# Side-chain substitutions in a minibinder against an acyltransferase

This site on the target, an acyltransferase, posed a problem of mixed chemistry. Aromatic and aliphatic side chains lay among acids, arginines and exposed loop backbone, so a binder had to cover nonpolar surface without stranding polar groups away from water. All structures and binding outcomes here were computed, and none was measured experimentally.

Target sequence: MIQRIYSILYRITANLFPDSYCYVSFLGKSYHISIGLKYRRFLAKHIIKKCGKEVNIERHSHFGRNIVLGDYSGIGSRCHVPNGVVIGSHVMMGPEVVFYVRNHLFSRLDVPMCQQGFGEVKPIVIEDDVWIGRRVIILPGVTIGRGSVIGAGAVVAKDIPPYSVAVGNPCKVVRNRINNGI

Starting 66-residue minibinder: SSDPYGVSIELSRNEDGKYVVRIRFRGKLHVFVAKTLADLVIKVMDRSDYKLRWALSQTDFLSILN

Backbone model:
Amino acid sequence: MIQRIYSILYRITANLFPDSYCYVSFLGKSYHISIGLKYRRFLAKHIIKKCGKEVNIERHSHFGRNIVLGDYSGIGSRCHVPNGVVIGSHVMMGPEVVFYVRNHLFSRLDVPMCQQGFGEVKPIVIEDDVWIGRRVIILPGVTIGRGSVIGAGAVVAKDIPPYSVAVGNPCKVVRNRINNGI
Amino acid sequence: SSDPYGVSIELSRNEDGKYVVRIRFRGKLHVFVAKTLADLVIKVMDRSDYKLRWALSQTDFLSILN
């Protein structure tokens, strides 16, 4: 009940407030206006059942109440974070990231594809200290290992090992952050 | 307009062929140099404070890895 009231309030009002770190100039000084950041955080903490401290929710994002959002993590502008997504701590998420936690079914040839519905939820896990670039797409059942960086526009169809730099469609590891030689 | 966080990003190469990124944020200039774009991003992650990293995360900065 109360979570639905906060969700409706979020939908109506949260995006009318400024971006999380906007500047205004007054009397020759530049000031950060954090009211948007604080308001969206306040509402999100009442909506998301497992919401960490100091989270950052940008404008025009969509998120489910049953996601996990760890401490010092954020959701970028215009992202879509459905239920079934688990986000660890210190995660940086760029704008327009989309998570798919289930696939549309299409294996039947005797029924139009649009009428076949969806498969089961396959949770997505974003481990701690991950940086997800703008417009990344993450497919069902993927785990992105701690400390990894996902380049902008990547399509992540398989698990990403910890401490990796991964890019592209399909997303592939191009660098290991830890393996600095011996 | 410029991005909502007031971040400007200029990527170039120096005379040694290394990548140089110049990031202006809140009136400060941040400069990072590396041999590869992946290493450049790693340096930015390791050496930037949270506010700069979050601001960068809301830009196309990671598109340099493509």

Each variant was compared with its parent, the best design up to that point.

## Q58D

Q58D, in binder helix 2, was predicted to worsen binding. Gln58 had hydrogen-bonded to the backbone of target Met93 and, through its own backbone, to target Arg134. Aspartate still rested against target Pro95 but lost both bonds and brought a negative charge near target Glu58. Binder Trp54 also lost its contact with that glutamate. Shorter reach and charge repulsion probably both contributed, and Gln58 stayed.

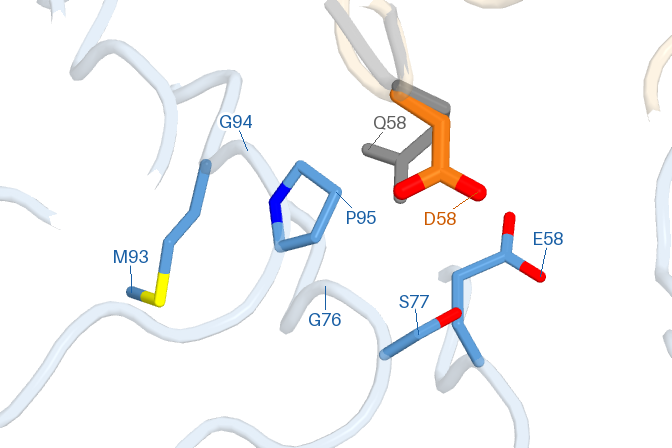
Q58D, with the old side chain in gray, the new one in orange, and target residues including Glu58, Met93 and Pro95 in blue. Dashes in these pictures mark polar contacts in a single prediction; some don't hold up in repeat predictions, and the text doesn't count them.

## Q58K

When Q58K was introduced into the parent, predicted binding was left essentially unchanged. Lysine gave up the glutamine's contacts but formed a salt bridge with target Glu58, hydrogen-bonded to target Asn56 and lay against target Tyr21. These gains apparently balanced the losses, which again included the bond from binder Trp54 to target Glu58. The substitution was not carried forward.

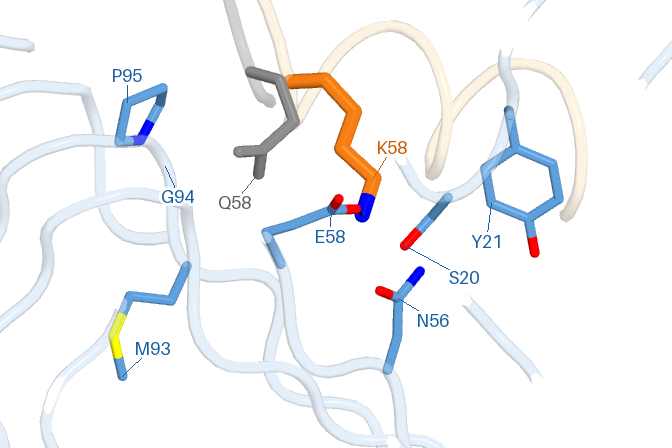
Q58K with target Tyr21, Asn56, Glu58, Met93 and Pro95.

## W54N

Against the parent, W54N in helix 2 likely tied on modelled binding. The tryptophan had spread across target Tyr21, Asn56, Glu58, Gly74 and Met92, with a hydrogen bond to the glutamate. Asparagine retained only the contact with Tyr21. The contacts did not explain why so much could be lost at no evident cost. Trp54 was retained.

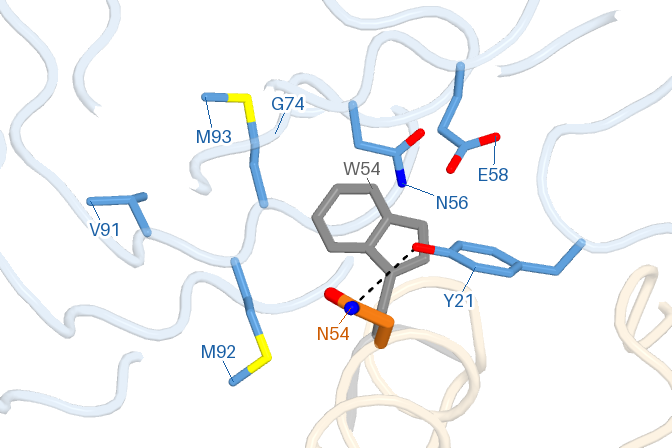
W54N with target Tyr21, Asn56, Glu58, Gly74 and Met92.

## Y50R

When Y50R was introduced into helix 2, predicted binding improved. Tyr50 had only grazed target Tyr21, Asn56 and Tyr72. Arginine settled against Tyr72 and hydrogen-bonded to Asn56 and the backbone of target Glu54. Its guanidinium group, which can donate hydrogen bonds in several directions, probably suited this polar loop. The gain came despite the nearby positive charge of target Arg41 and the loss of contact between binder Arg26 and target Tyr23. This variant became the parent.

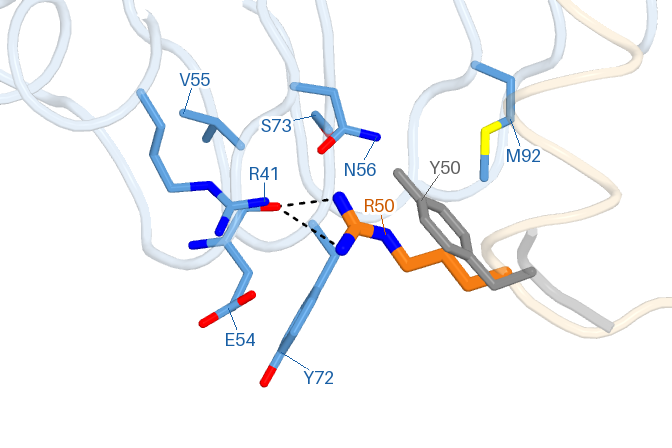
Y50R with target Arg41, Glu54, Asn56 and Tyr72.

## M45K

M45K, in helix 1, was predicted to improve binding. Met45 had lain against target Asp129, Trp131, Val149 and Arg177. Lysine preserved the packing with Asp129, Trp131 and Val149, and added a salt bridge to Asp129 and a hydrogen bond to its backbone. Its hydrocarbon stem apparently stood in for methionine, while its charged tip gained enough to outweigh the proximity of Arg177. M45K joined Y50R in the parent.

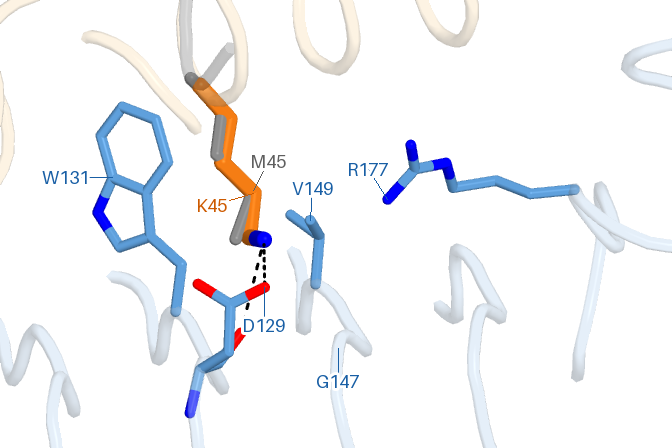
M45K with target Asp129, Trp131, Val149 and Arg177.

## T59S

With T59S in the loop between helices 2 and 3, computed binding was essentially unaltered. Threonine and serine each only brushed target Arg134, so the missing methyl group probably had little to do at the interface. Several contacts shifted elsewhere without a clear net effect, and Thr59 stayed.

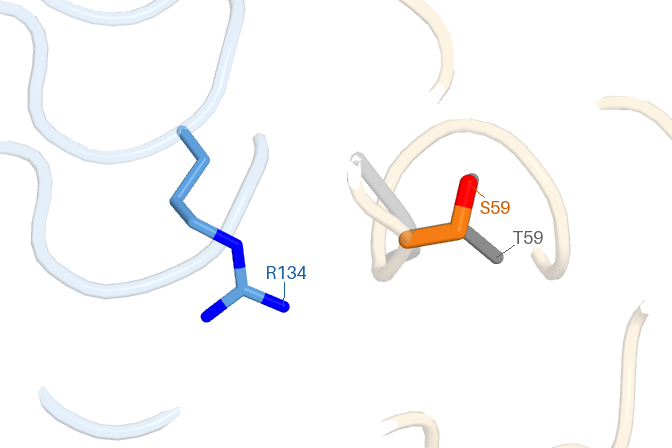
T59S with target Arg134.

## Y5F

Against the parent, the loop substitution Y5F was a predicted tie. Tyrosine had contacted target Asp19 and Tyr21, whereas phenylalanine lay against target Ser20, Tyr21 and Glu58. The hydroxyl appeared dispensable, but removing it offered no advantage, and the parent was kept.

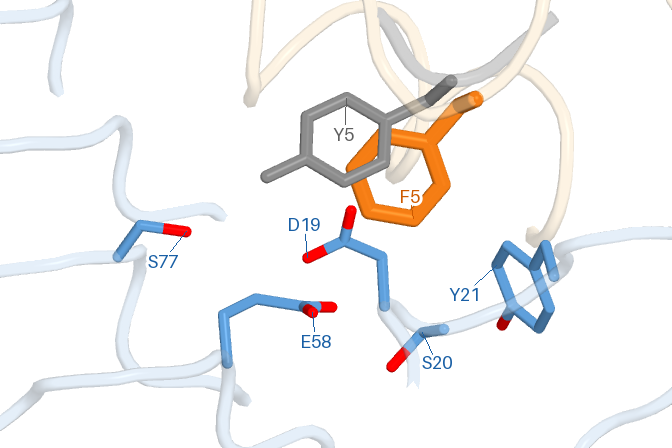
Y5F with target Asp19, Ser20, Tyr21 and Glu58.

## Y5K

When Y5K was introduced, modelled binding held steady. Lysine exchanged the ring's packing against target Asp19 and Tyr21 for a salt bridge with Asp19. Together with Y5F, this suggested a permissive position that accepted either an aromatic or a cationic side chain. Tyr5 remained.

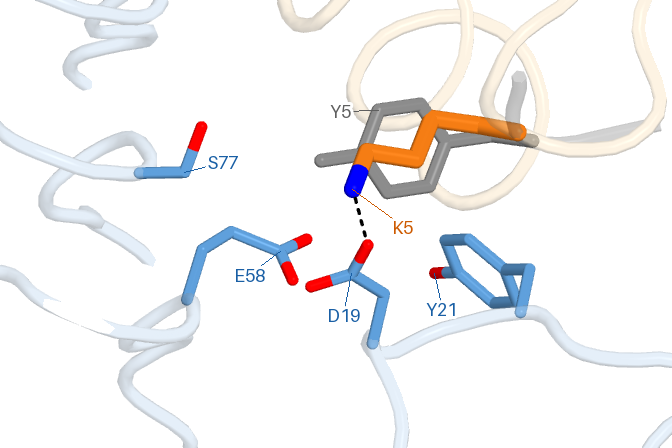
Y5K with target Asp19 and Tyr21.

## R50K

R50K was predicted to weaken binding. In this parent, Arg50 lay against target Tyr72 and hydrogen-bonded to target Asn56 and the backbones of target Glu54 and Tyr72. Lysine made only a glancing contact with Glu54. Because both side chains are positive, arginine's advantage probably came from the shape and hydrogen bonding of its guanidinium group. Arg50 was kept.

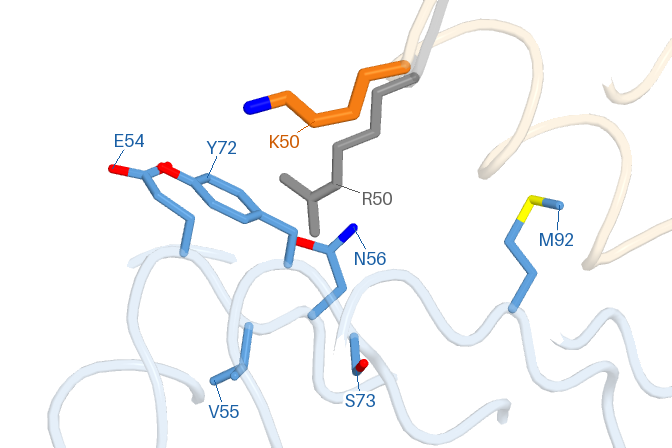
R50K with target Glu54, Asn56 and Tyr72.

## L65A

When L65A was introduced into helix 3, computed binding was weakened. Leucine had covered Val165 and Val167 on a target strand, and alanine scarcely reached them or target Gly151. Binder Asp60 also lost its packing against target Arg134. The likeliest cost was the uncovering of the hydrophobic valine patch, and Leu65 stayed.

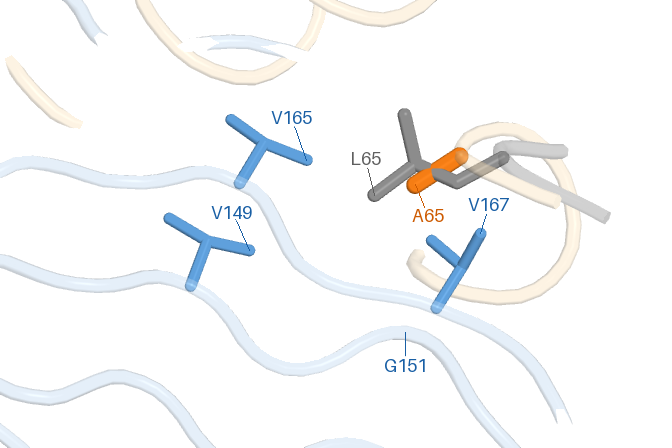
L65A with target Gly151, Val165 and Val167.

## I42D

Against the parent, I42D in helix 1 likely lost on predicted binding. Isoleucine had sat against target Val165 and Arg177. Aspartate formed a salt bridge with Arg177 but left Val165, while binder Ala38 and Leu65 lost contact with target Val165 and Val167, respectively. The new ion pair apparently could not repay the lost nonpolar packing, and the variant was dropped.

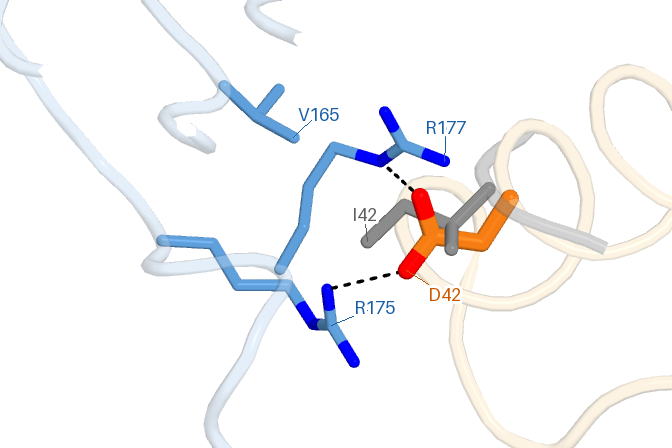
I42D with target Val165, Arg175 and Arg177.

## R26V

When the loop substitution R26V was made, predicted binding stayed level. Arg26 rested against target Tyr23 in this parent, and valine did the same. Neither length nor positive charge seemed necessary for that contact. The parent was unchanged.

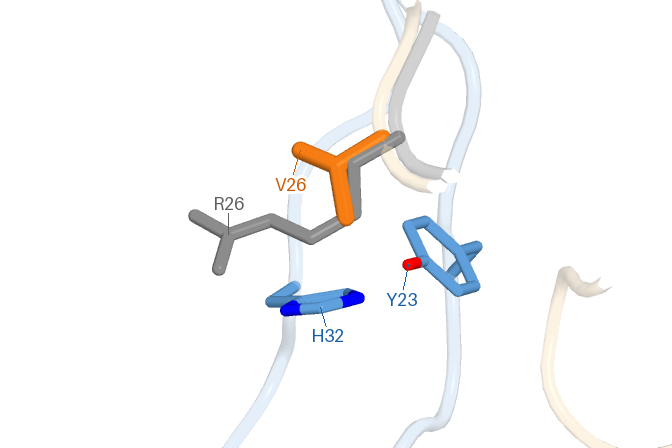
R26V with target Tyr23 and His32.

## I42A

I42A was computed to worsen binding. Alanine lost the isoleucine's contact with target Val165 and only skimmed target Arg177. Since a small neutral residue and an acid had both fallen short here, the position seemed to need enough hydrophobic bulk to reach the valine. Ile42 was retained.

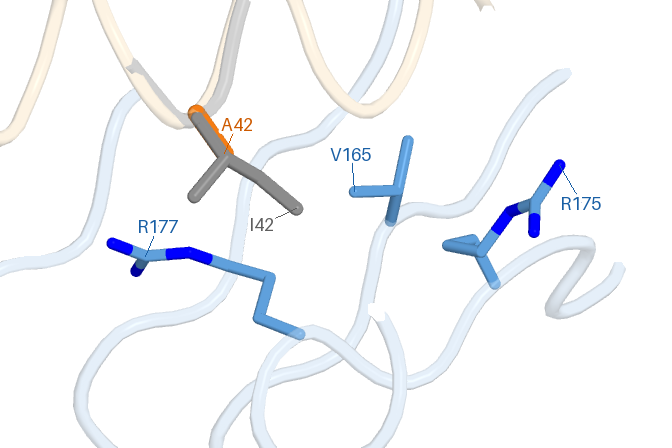
I42A with target Val165, Arg175 and Arg177.

## Q58T

When Q58T was introduced, modelled binding was reduced. Threonine kept the bond from its own backbone to target Arg134 but lost the hydrogen bond to the backbone of target Met93 and the packing against target Pro95. Reach offered a plausible account of this position: the longer glutamine and lysine found polar partners for their side chains, whereas aspartate and threonine did not. Gln58 stayed.

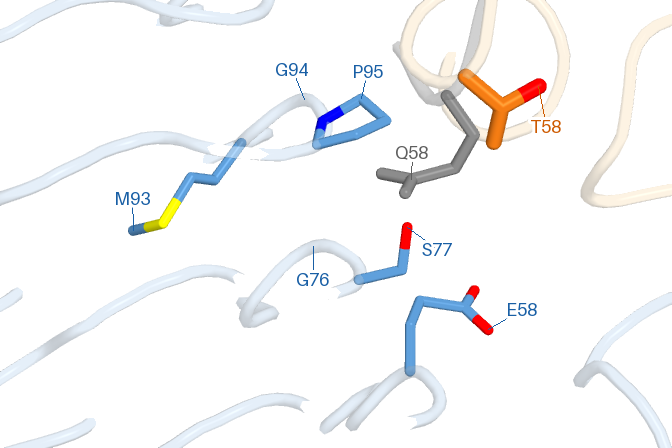
Q58T with target Glu58, Met93 and Pro95.

## V41K

Against the parent, V41K in helix 1 lost heavily on predicted binding. Valine had made only light contact with target Trp131 and Val149, and lysine found no stable partner on the target. Binder Tyr5 and Asp60 also lost packing against target Tyr21 and Arg134, respectively. These changes did not readily explain so large a penalty. A long, charged side chain in nonpolar surroundings may have disturbed the binder's own packing or its seating on the target. Val41 was kept.

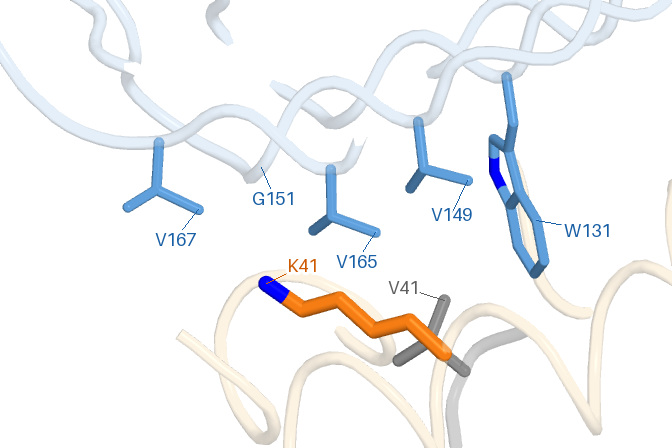
V41K with target Trp131, Val149 and Val165.

## W54S

When W54S was introduced, predicted binding declined. Serine touched target Tyr21 and hydrogen-bonded to target Asn56, but gave up the tryptophan's contacts with target Glu58, Gly74, Ile75 and Met92. Lost surface alone was an incomplete explanation, because asparagine had lost much the same and tied, although in an earlier parent. The contacts left that difference unresolved, and Trp54 remained.

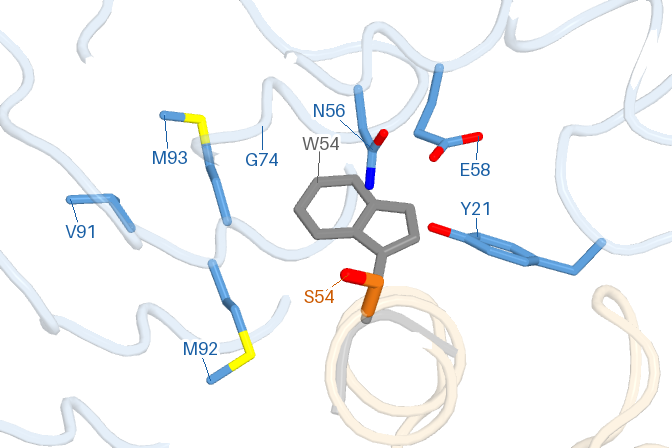
W54S with target Tyr21, Asn56, Glu58, Gly74 and Met92.

## The final design: Y50R and M45K

The best design carried Y50R and M45K. Its predicted binding was far better than that of the starting design, and its interface was modelled with confidence.

Final sequence: SSDPYGVSIELSRNEDGKYVVRIRFRGKLHVFVAKTLADLVIKVKDRSDRKLRWALSQTDFLSILN

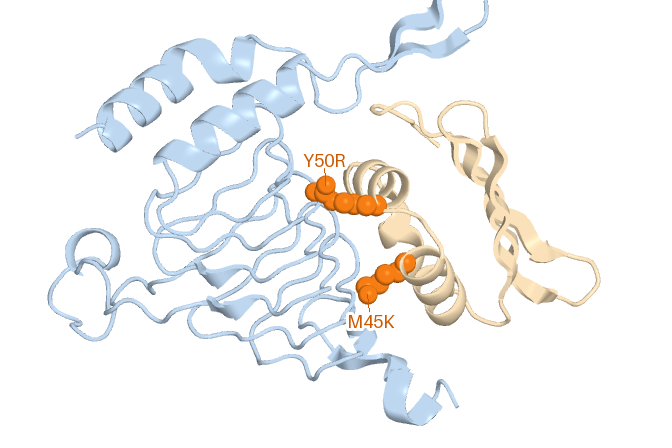
The whole final complex, with the target in pale blue, the binder in pale orange, and the side chains introduced by M45K and Y50R as orange spheres.

## What this target wanted from a binder

The predictions favored hydrophobic coverage combined with long polar side chains that reached specific partners. Binder Ile42 and Leu65 covered the target strand around Val165, and alanine was inadequate at either position. Binder Leu56, Phe61 and Leu62 gathered around target Trp131, while binder Asp39, Asp46 and Asp60 paired with target Arg175, Arg177 and Arg134, respectively, although none of these positions was varied.

Binder position 45 favored lysine, with its stem against target Trp131 and its charge at target Asp129. Position 50 favored arginine, bonded to target Asn56 and nearby loop backbone. Position 58 accepted glutamine or lysine, and position 54 accepted tryptophan or, in the starting design, asparagine. Loop positions 5, 26 and 59 tolerated the substitutions tried.

The predictions argued against short side chains at binder positions 42, 58 and 65, serine at 54, lysine as a stand-in for Arg50 and, most strongly, lysine in place of Val41, even though that valine made little contact with the target.